# Sequence changes in a minibinder against a Streptomyces ANTAR domain-containing protein

The target is an ANTAR domain-containing protein from Streptomyces.

Target sequence: MTQHEEPAEKIEELQAEVAQLRQALASHAVVDQAIGVVIALSGLTPERGWEVLRTVSQHTNIKLRDVARHVVRWPDAGSLPTDIRRALRRALVEARAVHGGRSLVDPDQRCRGRDGALSGKTE

Starting binder sequence: SPLEEFAKKNLRIIKKNGPDYKKAGEDLTKAYKEALKTSGFSEEERKRAKALHEFFQYKSKKYAKLLSQ

Structure prediction before any mutation:
């Protein structure tokens, strides 16, 4: 009865754990949405898009989730906070430069554009 | 731009469905197929739209699976 008779308490505990998991997933989903915006803006891979957002967070001293919230709302709000916008532009330039590797080895990055902009810009 | 509008639509679909990631994934697929037919993407825009769609679809499926367990 006693150990067996606490099923309502166990159910409430499990329900609270599920709610916490759902809230954590919703918070992570905002960052994923922001990565999607970066992919649309830049064509970077998701991993590089994550790094861009992380760099913005580091340079602005704003938590990553809050950076992501601004980026996600940007299409509707029409603007980003000035610090975030400047950091984002800089991070995108840096991510492109490192990815392109022109200063080191990539013999064709300029001839191929974004990673290979051909005359075909078969856009 | 057509790509910007596609990205906005994806975000609205995700926000509208909240934690219903399975339904979000279904609606994202519908929006992607419609955008390919109607939005007049350049080649670069098409590549980015595909990358965006694949990423959001992957995440929607992953999160739907986690919540169903």
């Amino acid at each position: 009865m006693t150990q067996h008779e606490e099923p309502a308490e166990k159910i409430e505990e499990l329900q609270a754990e599920v709610a916490q998991l759902r809230q954590a997933l919703a918070s992570h989903a905002v960052v994923d949405q922001a990565i999607g915006v970066v992919i649309a803006l830049s064509g970077l891979t998701p991993e590089r898009g994550w790094e861009v957002l992380r760099t913005v967070s580091q340079h602005t001293n704003i938590k990553l989730r809050d950076v992501a919230r601004h980026v996600v709302r940007w299409p509707d709000a029409g603007s980003l906070p000035t610090d975030i916008r400047r950091a984002l532009r800089r991070a995108l330039v840096e991510a492109r430069a490192v990815h392109g590797g022109r200063s080191l080895v990539d013999p064709d990055q300029r001839c191929r554009g974004r990673d290979g902009a051909l005359s075909g810009k078969t856009e | 731009s057509p790509l910007e509008e596609f990205a906005k639509k994806n975000l609205r679909i995700i926000k509208k469905n909240g934690p219903d990631y399975k339904k979000a994934g279904e609606d994202l697929t519908k929006a992607y197929k419609e955008a390919l037919k109607t939005s007049g993407f350049s080649e670069e825009e098409r590549k980015r739209a595909k990358a965006l769609h694949e990423f959001f679809q992957y995440k929607s499926k992953k999160y739907a699976k986690l919540l169903s367990q």

All structures here, and the effect of every change, come from computer predictions rather than measurements.

1. What does K15Q do to the starting design? Lys15, in the binder's first helix, forms a salt bridge with the target's Asp76. Result: Predicted affinity is higher, and this mutant becomes the working design. Gln15 gives up the salt bridge and hydrogen bonds to the target's Gln33. An exposed charge pair often gains little over being solvated, which may be why a neutral amide can replace it.

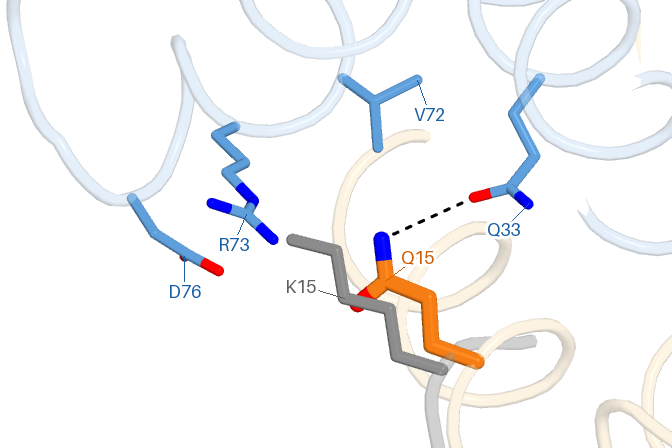
K15Q, with the old side chain in gray, the new one in orange, and target residues Gln33, Val72, Arg73 and Asp76 in blue. In every panel, a dashed line is a polar contact in that particular model; only those that persist from model to model count as bonds in the text.

2. How does L52A fare? Leu52, in the binder's third helix, rests against the target's Gly36. Result: The change is computed to be strongly favorable and is carried forward. Ala52 sits against the target's Ile39 and Ala40. In the binder's first helix, Glu4 and Lys8 now reach target Trp74, and Ala7 meets target Val37. Binder residues Leu3, Arg12 and Gln15 lose their links to target Ala40, Asp76 and Gln33, respectively. The smaller side chain probably lets the helices settle into a better overall fit.

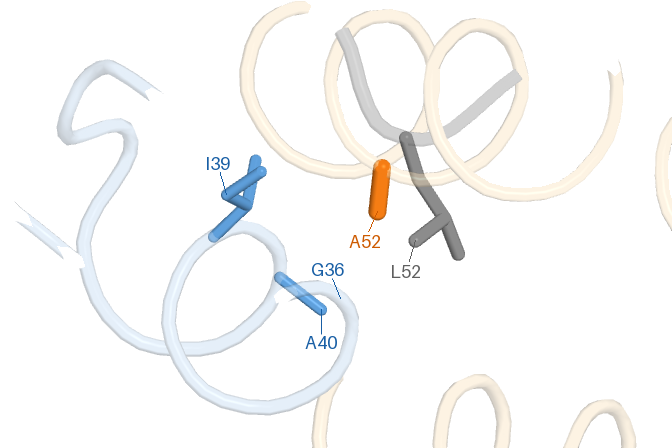
L52A beside target residues Gly36, Ile39 and Ala40.

3. What follows from F55Y? The binder's Phe55, in the third helix, lies across the target's Asp32, Ile35, Gly36, Ile39 and Pro46. Result: Predicted affinity is about the same, so the working design keeps phenylalanine. Tyr55 covers the same patch and hydrogen bonds to target Asp32. That bond may only repay the cost of taking water away from the two polar groups.

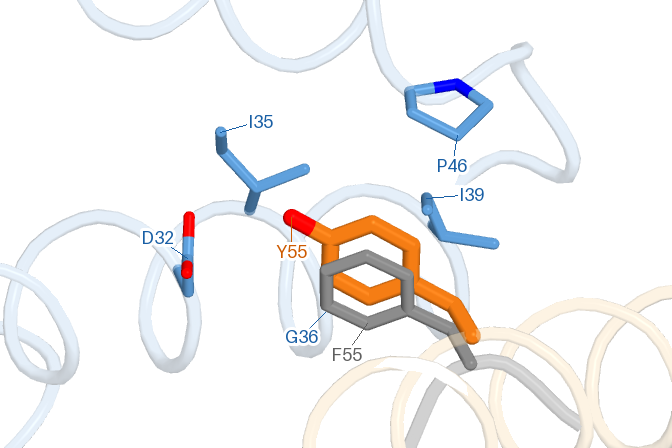
F55Y among target residues Asp32, Ile35, Gly36, Ile39 and Pro46.

4. What is the effect of A52I? The methyl group of the binder's Ala52 touches the target's Ile39 and Ala40. Result: Predicted affinity is much lower, and alanine stays. The mutant cannot be placed on the target with confidence, so its contacts are unknown. Isoleucine branches close to the backbone, and its bulk plausibly holds the two surfaces apart.

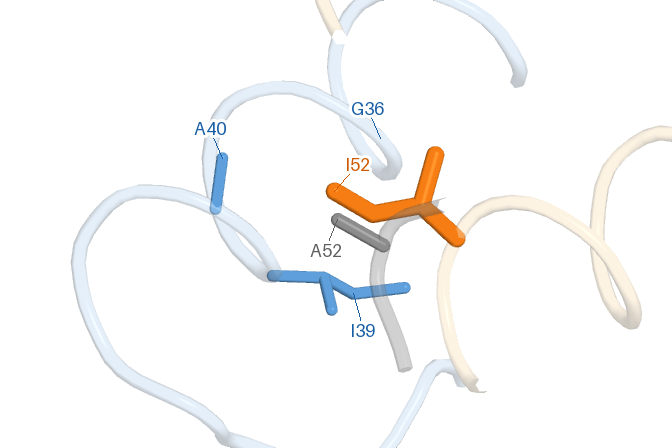
A52I with target residues Gly36, Ile39 and Ala40.

5. What happens with K8W? Lys8, in the binder's first helix, lies along the target's Trp74 and Pro75. Result: The change is computed to be roughly neutral and is not kept. Trp8 touches the same residues. Binder Tyr63 gains a hydrogen bond to the backbone of target His28, while binder Glu4, Ala7 and Leu67 part from target Trp74, Val37 and Arg22, respectively. The gains and losses may cancel.

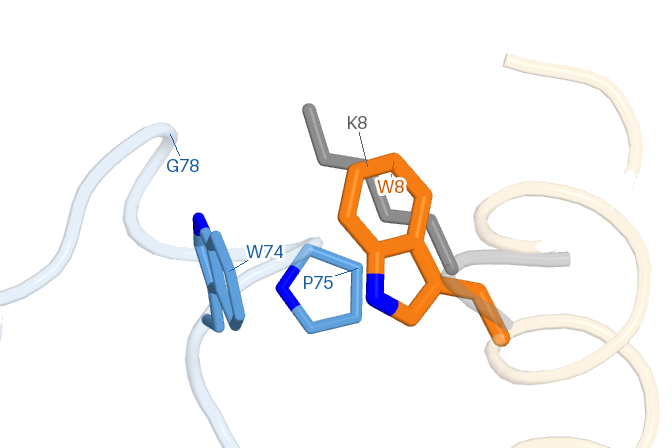
K8W near target residues Trp74, Pro75 and Gly78.

6. How does L11I compare with the working design? The binder's Leu11, in the first helix, nestles among the target's Val37, Val72 and Pro75. Result: This mutant has lower predicted affinity and is set aside. Ile11 touches target Gln33 and Val37 but no longer reaches Val72 or Pro75. Binder Arg12 and Gln15 regain their polar links to target Asp76 and Gln33, while binder Ala7 leaves target Val37. Leucine branches farther from the backbone, which seems to suit this hydrophobic patch better.

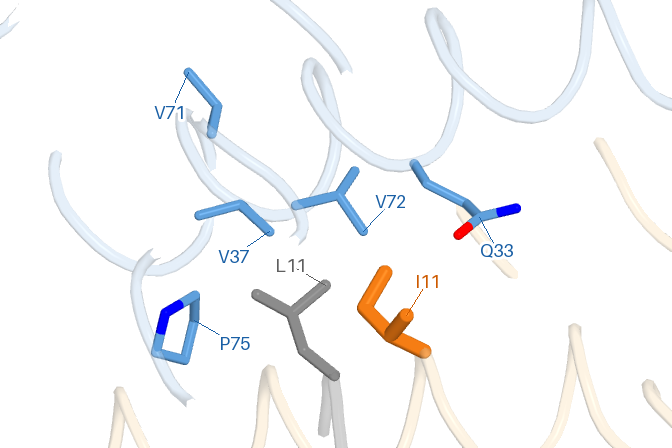
L11I with target residues Gln33, Val37, Val71, Val72 and Pro75.

7. What does F55N do? The ring of the binder's Phe55 covers the target helix from Asp32 to Ile39, along with Pro46. Result: The change is computed to be strongly unfavorable, and Phe55 remains. No reliable arrangement of the complex emerges. Asparagine is probably too short and too polar to cover this largely nonpolar surface.

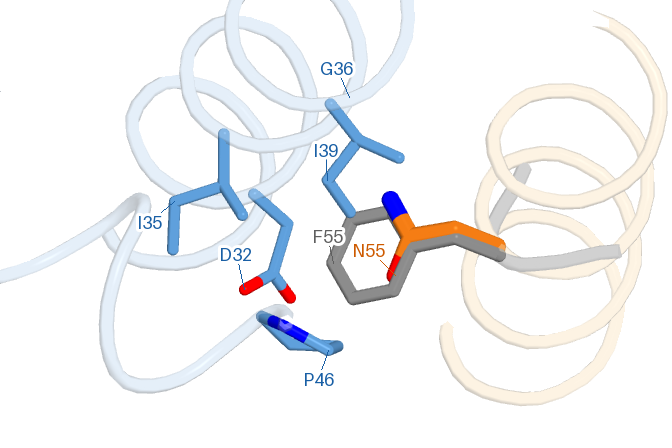
F55N laid onto the earlier design's pose, with target residues Asp32, Ile35, Gly36, Ile39 and Pro46.

8. What about F55R? The binder's Phe55 touches the target's acidic Asp32 as well as Ile35, Gly36, Ile39 and Pro46. Result: Predicted affinity is far lower, so the working design is unchanged. The binder's position on the target is again uncertain. Arginine could in principle pair with the aspartate, but burying its charge against the isoleucines is likely costly. Of the residues tried here, only the aromatic ones appear to fit.

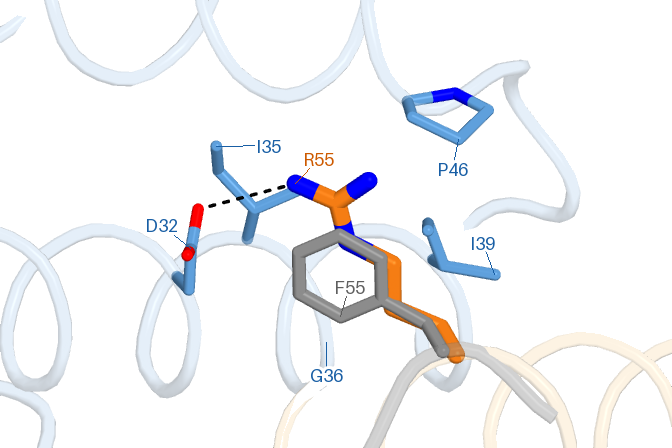
F55R with target residues Asp32, Ile35, Gly36, Ile39 and Pro46.

9. How does Q15R fare? In the working design, the binder's Gln15 only grazes the target's Val72. Result: There is no clear difference in predicted affinity, and glutamine is retained. Arg15 forms a salt bridge with target Asp76, as lysine does in the starting design. Neither basic residue outdoes glutamine, which suggests that this charge pair adds little.

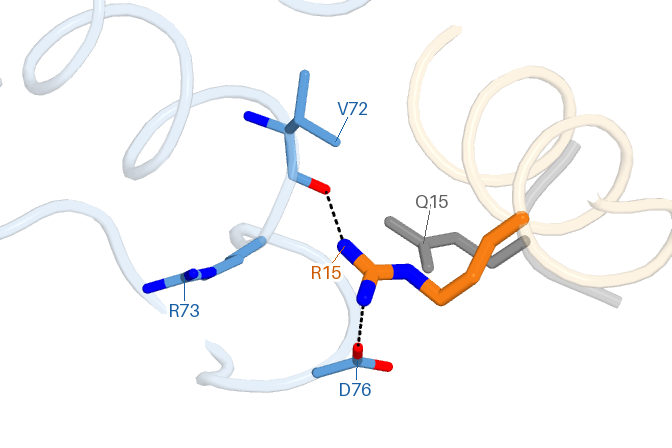
Q15R near target residues Val72, Arg73 and Asp76.

10. What is the effect of K8Y? The binder's Lys8 leans on the target's Trp74 and Pro75. Result: The change is computed to be unfavorable and is dropped. Tyr8 contacts target Val37, Val72 and Pro75 and hydrogen bonds to the backbone of Val71. Despite new contacts from binder Gln15 and Arg48, binder Glu4, Leu11 and Ile14 lose target Trp74, Pro75 and Gln33, respectively. Since tryptophan is tolerated, size alone is an unlikely cause. Tyrosine may instead intrude on the patch that binder Leu11 occupies.

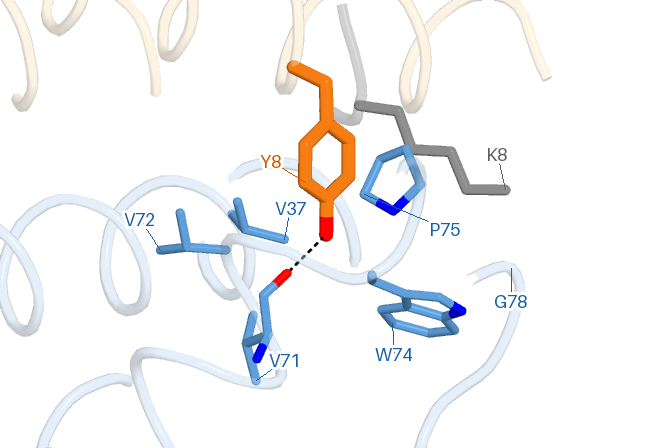
K8Y among target residues Val37, Val71, Val72, Trp74 and Pro75.

11. What happens with I14K? Ile14, in the binder's first helix, rests on the target's Gln33. Result: Predicted affinity is essentially unchanged, and the mutant is not adopted. Lys14 lies against the same glutamine. The hydrocarbon part of lysine can probably stand in for isoleucine while its charged tip stays in water.

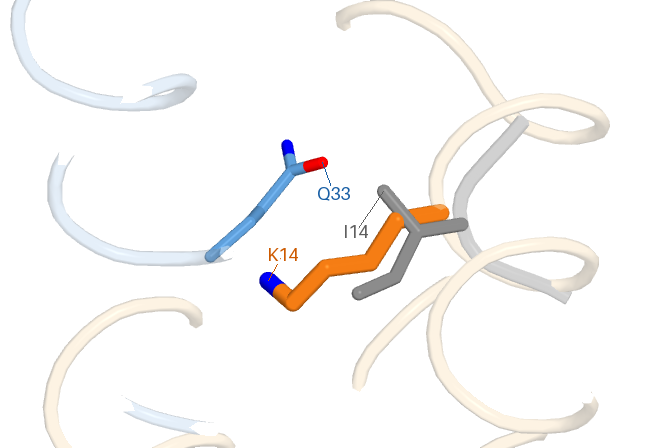
I14K beside target residue Gln33.

12. What follows from E4D? Glu4, near the start of the binder's first helix, lies against the target's Trp74. Result: Predicted affinity is much lower, so glutamate stays. Asp4 makes only glancing contact with target Leu41 and Trp74. The charge is the same but the side chain is one carbon shorter, so reach may be what matters, although this small loss of contact does not fully explain so large an effect.

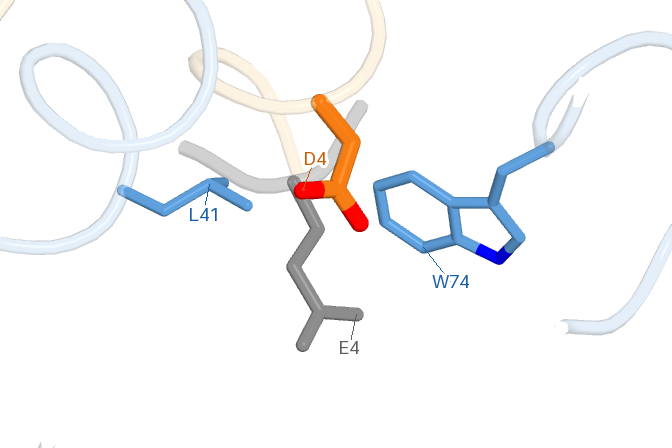
E4D with target residues Leu41 and Trp74.

13. How does R48T compare? Arg48, in the binder's third helix, hydrogen bonds to the backbone of the target's Leu41 and touches Ser42 and Gly43, where a target helix ends. Result: The change is computed to be unfavorable and is left out. Thr48 touches target Ala40 and Gly43 without that hydrogen bond. Binder Tyr21 and Tyr63 gain contacts, while binder Ala7 loses target Val37. Threonine is probably too short to reach the backbone carbonyl that arginine engages.

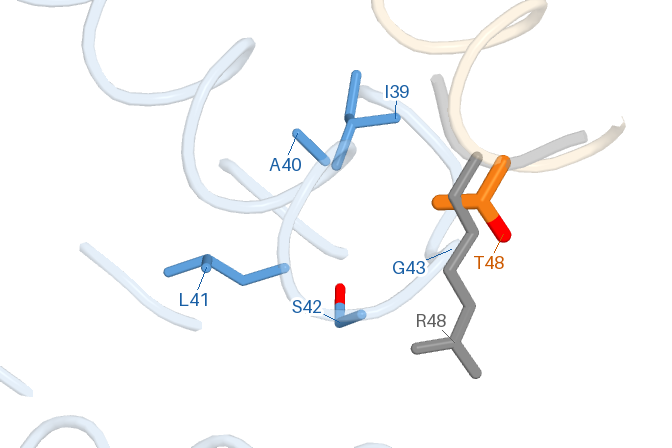
R48T with target residues Ile39, Ala40, Leu41, Ser42 and Gly43.

14. What does Y63N do? Tyr63, in the binder's third helix, sits on the target's Leu25 and Ala29 and hydrogen bonds to its Asp32. Result: Predicted affinity is lower, and the working design keeps tyrosine. Asn63 has no consistent contact with the target. It can form hydrogen bonds, but apparently cannot span the gap that the ring and its hydroxyl bridge.

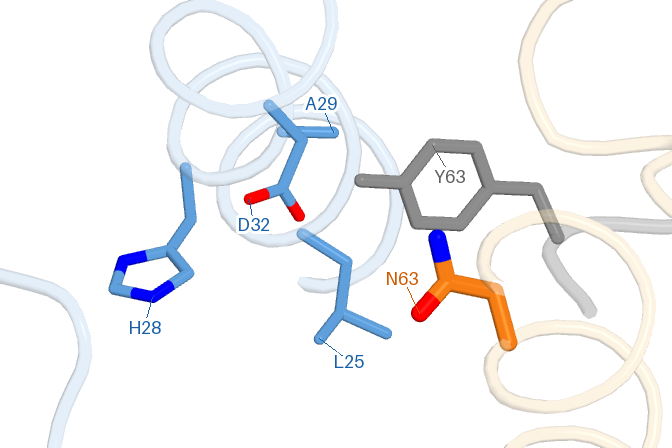
Y63N near target residues Leu25, His28, Ala29 and Asp32.

15. What about R48L? The binder's Arg48 lies by the target's Ser42 and Gly43 and donates a hydrogen bond to the backbone of Leu41. Result: This change is computed to be highly unfavorable, and arginine remains. The prediction gives no dependable placement of the binder. Leucine's side chain cannot hydrogen bond at all, and a bulky nonpolar group may suit this polar helix end even less than threonine does.

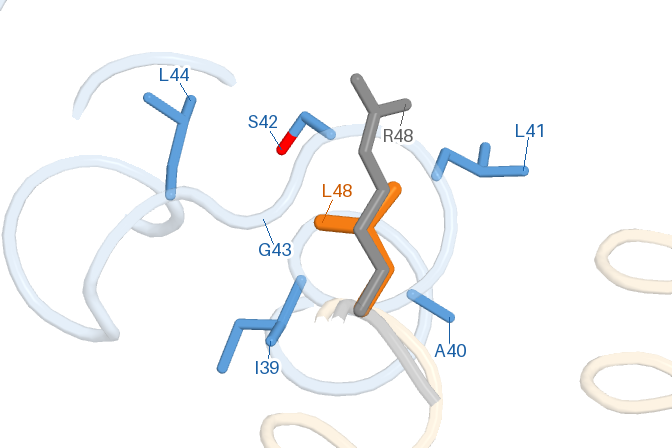
R48L laid onto the earlier design's pose, with target residues Ile39 through Leu44.

16. How does A52M fare? The binder's Ala52 faces the target's Ile39 and Ala40. Result: The mutant's predicted affinity is lower, so it is not carried forward. Met52 touches target Gly36, as leucine does. Binder Glu4, Ala7 and Lys8 lose the contacts with target Trp74 and Val37 that come with alanine, while binder Leu3, Gln15 and Tyr21 pick up others. Extra bulk seems to push the binder back toward its earlier seating, with methionine's flexibility perhaps making it less disruptive than isoleucine.

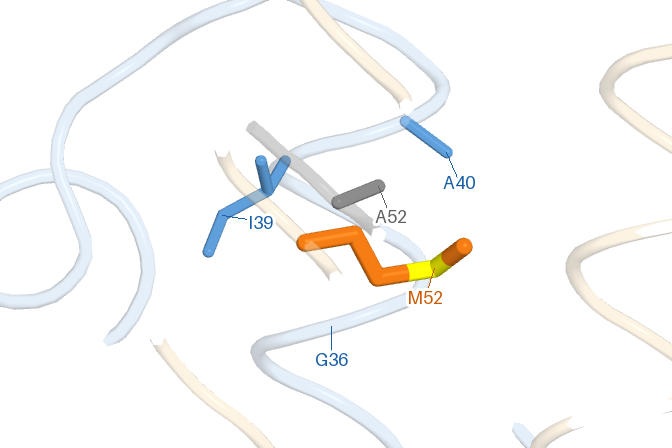
A52M beside target residues Gly36, Ile39 and Ala40.

17. What is the effect of I14Q? The binder's Ile14 sets its nonpolar side chain against the target's Gln33. Result: The change is computed to be favorable and enters the working design. Gln14 stays against target Gln33 and also hydrogen bonds to it, and binder Gln15 regains its own hydrogen bond to that residue. Pairing amides probably adds what isoleucine and lysine, which simply touch it, do not supply.

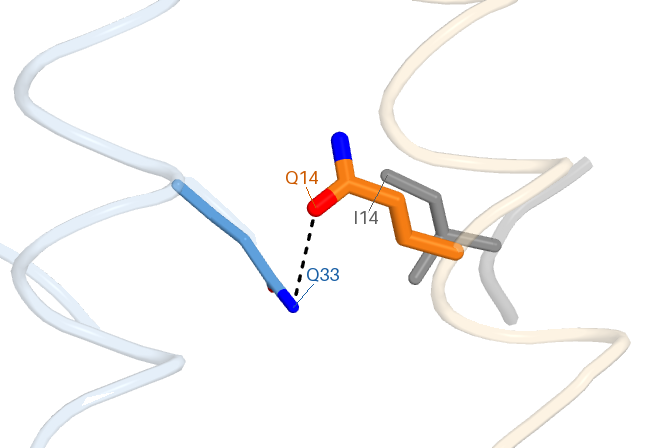
I14Q beside target residue Gln33.

The best design of the series carries I14Q+K15Q+L52A. Its interface is modelled with confidence, and its predicted affinity is much higher than that of the starting design.

Final binder sequence: SPLEEFAKKNLRIQQKNGPDYKKAGEDLTKAYKEALKTSGFSEEERKRAKAAHEFFQYKSKKYAKLLSQ

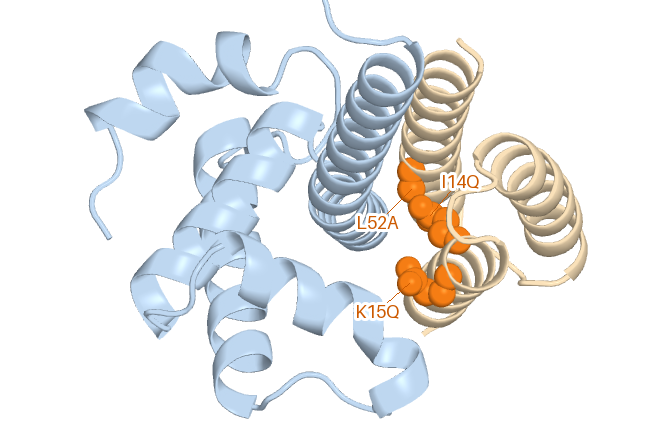
The whole final complex, with the target in pale blue, the binder in pale orange, and the side chains that differ from the start as orange spheres.

Against this target, the predictions favor a binder whose third helix fits closely along the target's Leu25 to Gly43. Binder position 52 does best with alanine, as leucine, isoleucine and methionine all give lower predicted affinity. Position 55 calls for an aromatic ring, phenylalanine or tyrosine, over target Ile35, Gly36 and Ile39, and asparagine and arginine are best avoided there. On either side, the predictions favor long side chains that hydrogen bond: binder Arg48 to the backbone of target Leu41, rather than threonine or leucine, and binder Tyr63 to target Asp32, rather than asparagine.

On the binder's first helix, the predictions favor glutamate over aspartate at position 4, against target Trp74, and leucine over isoleucine at position 11, against target Val37, Val72 and Pro75. Even conservative swaps can therefore be costly. Binder position 8 accepts lysine or tryptophan but does less well with tyrosine. At positions 14 and 15, the predictions favor glutamines that hydrogen bond to target Gln33, while a salt bridge from position 15 to target Asp76 brings no computed advantage.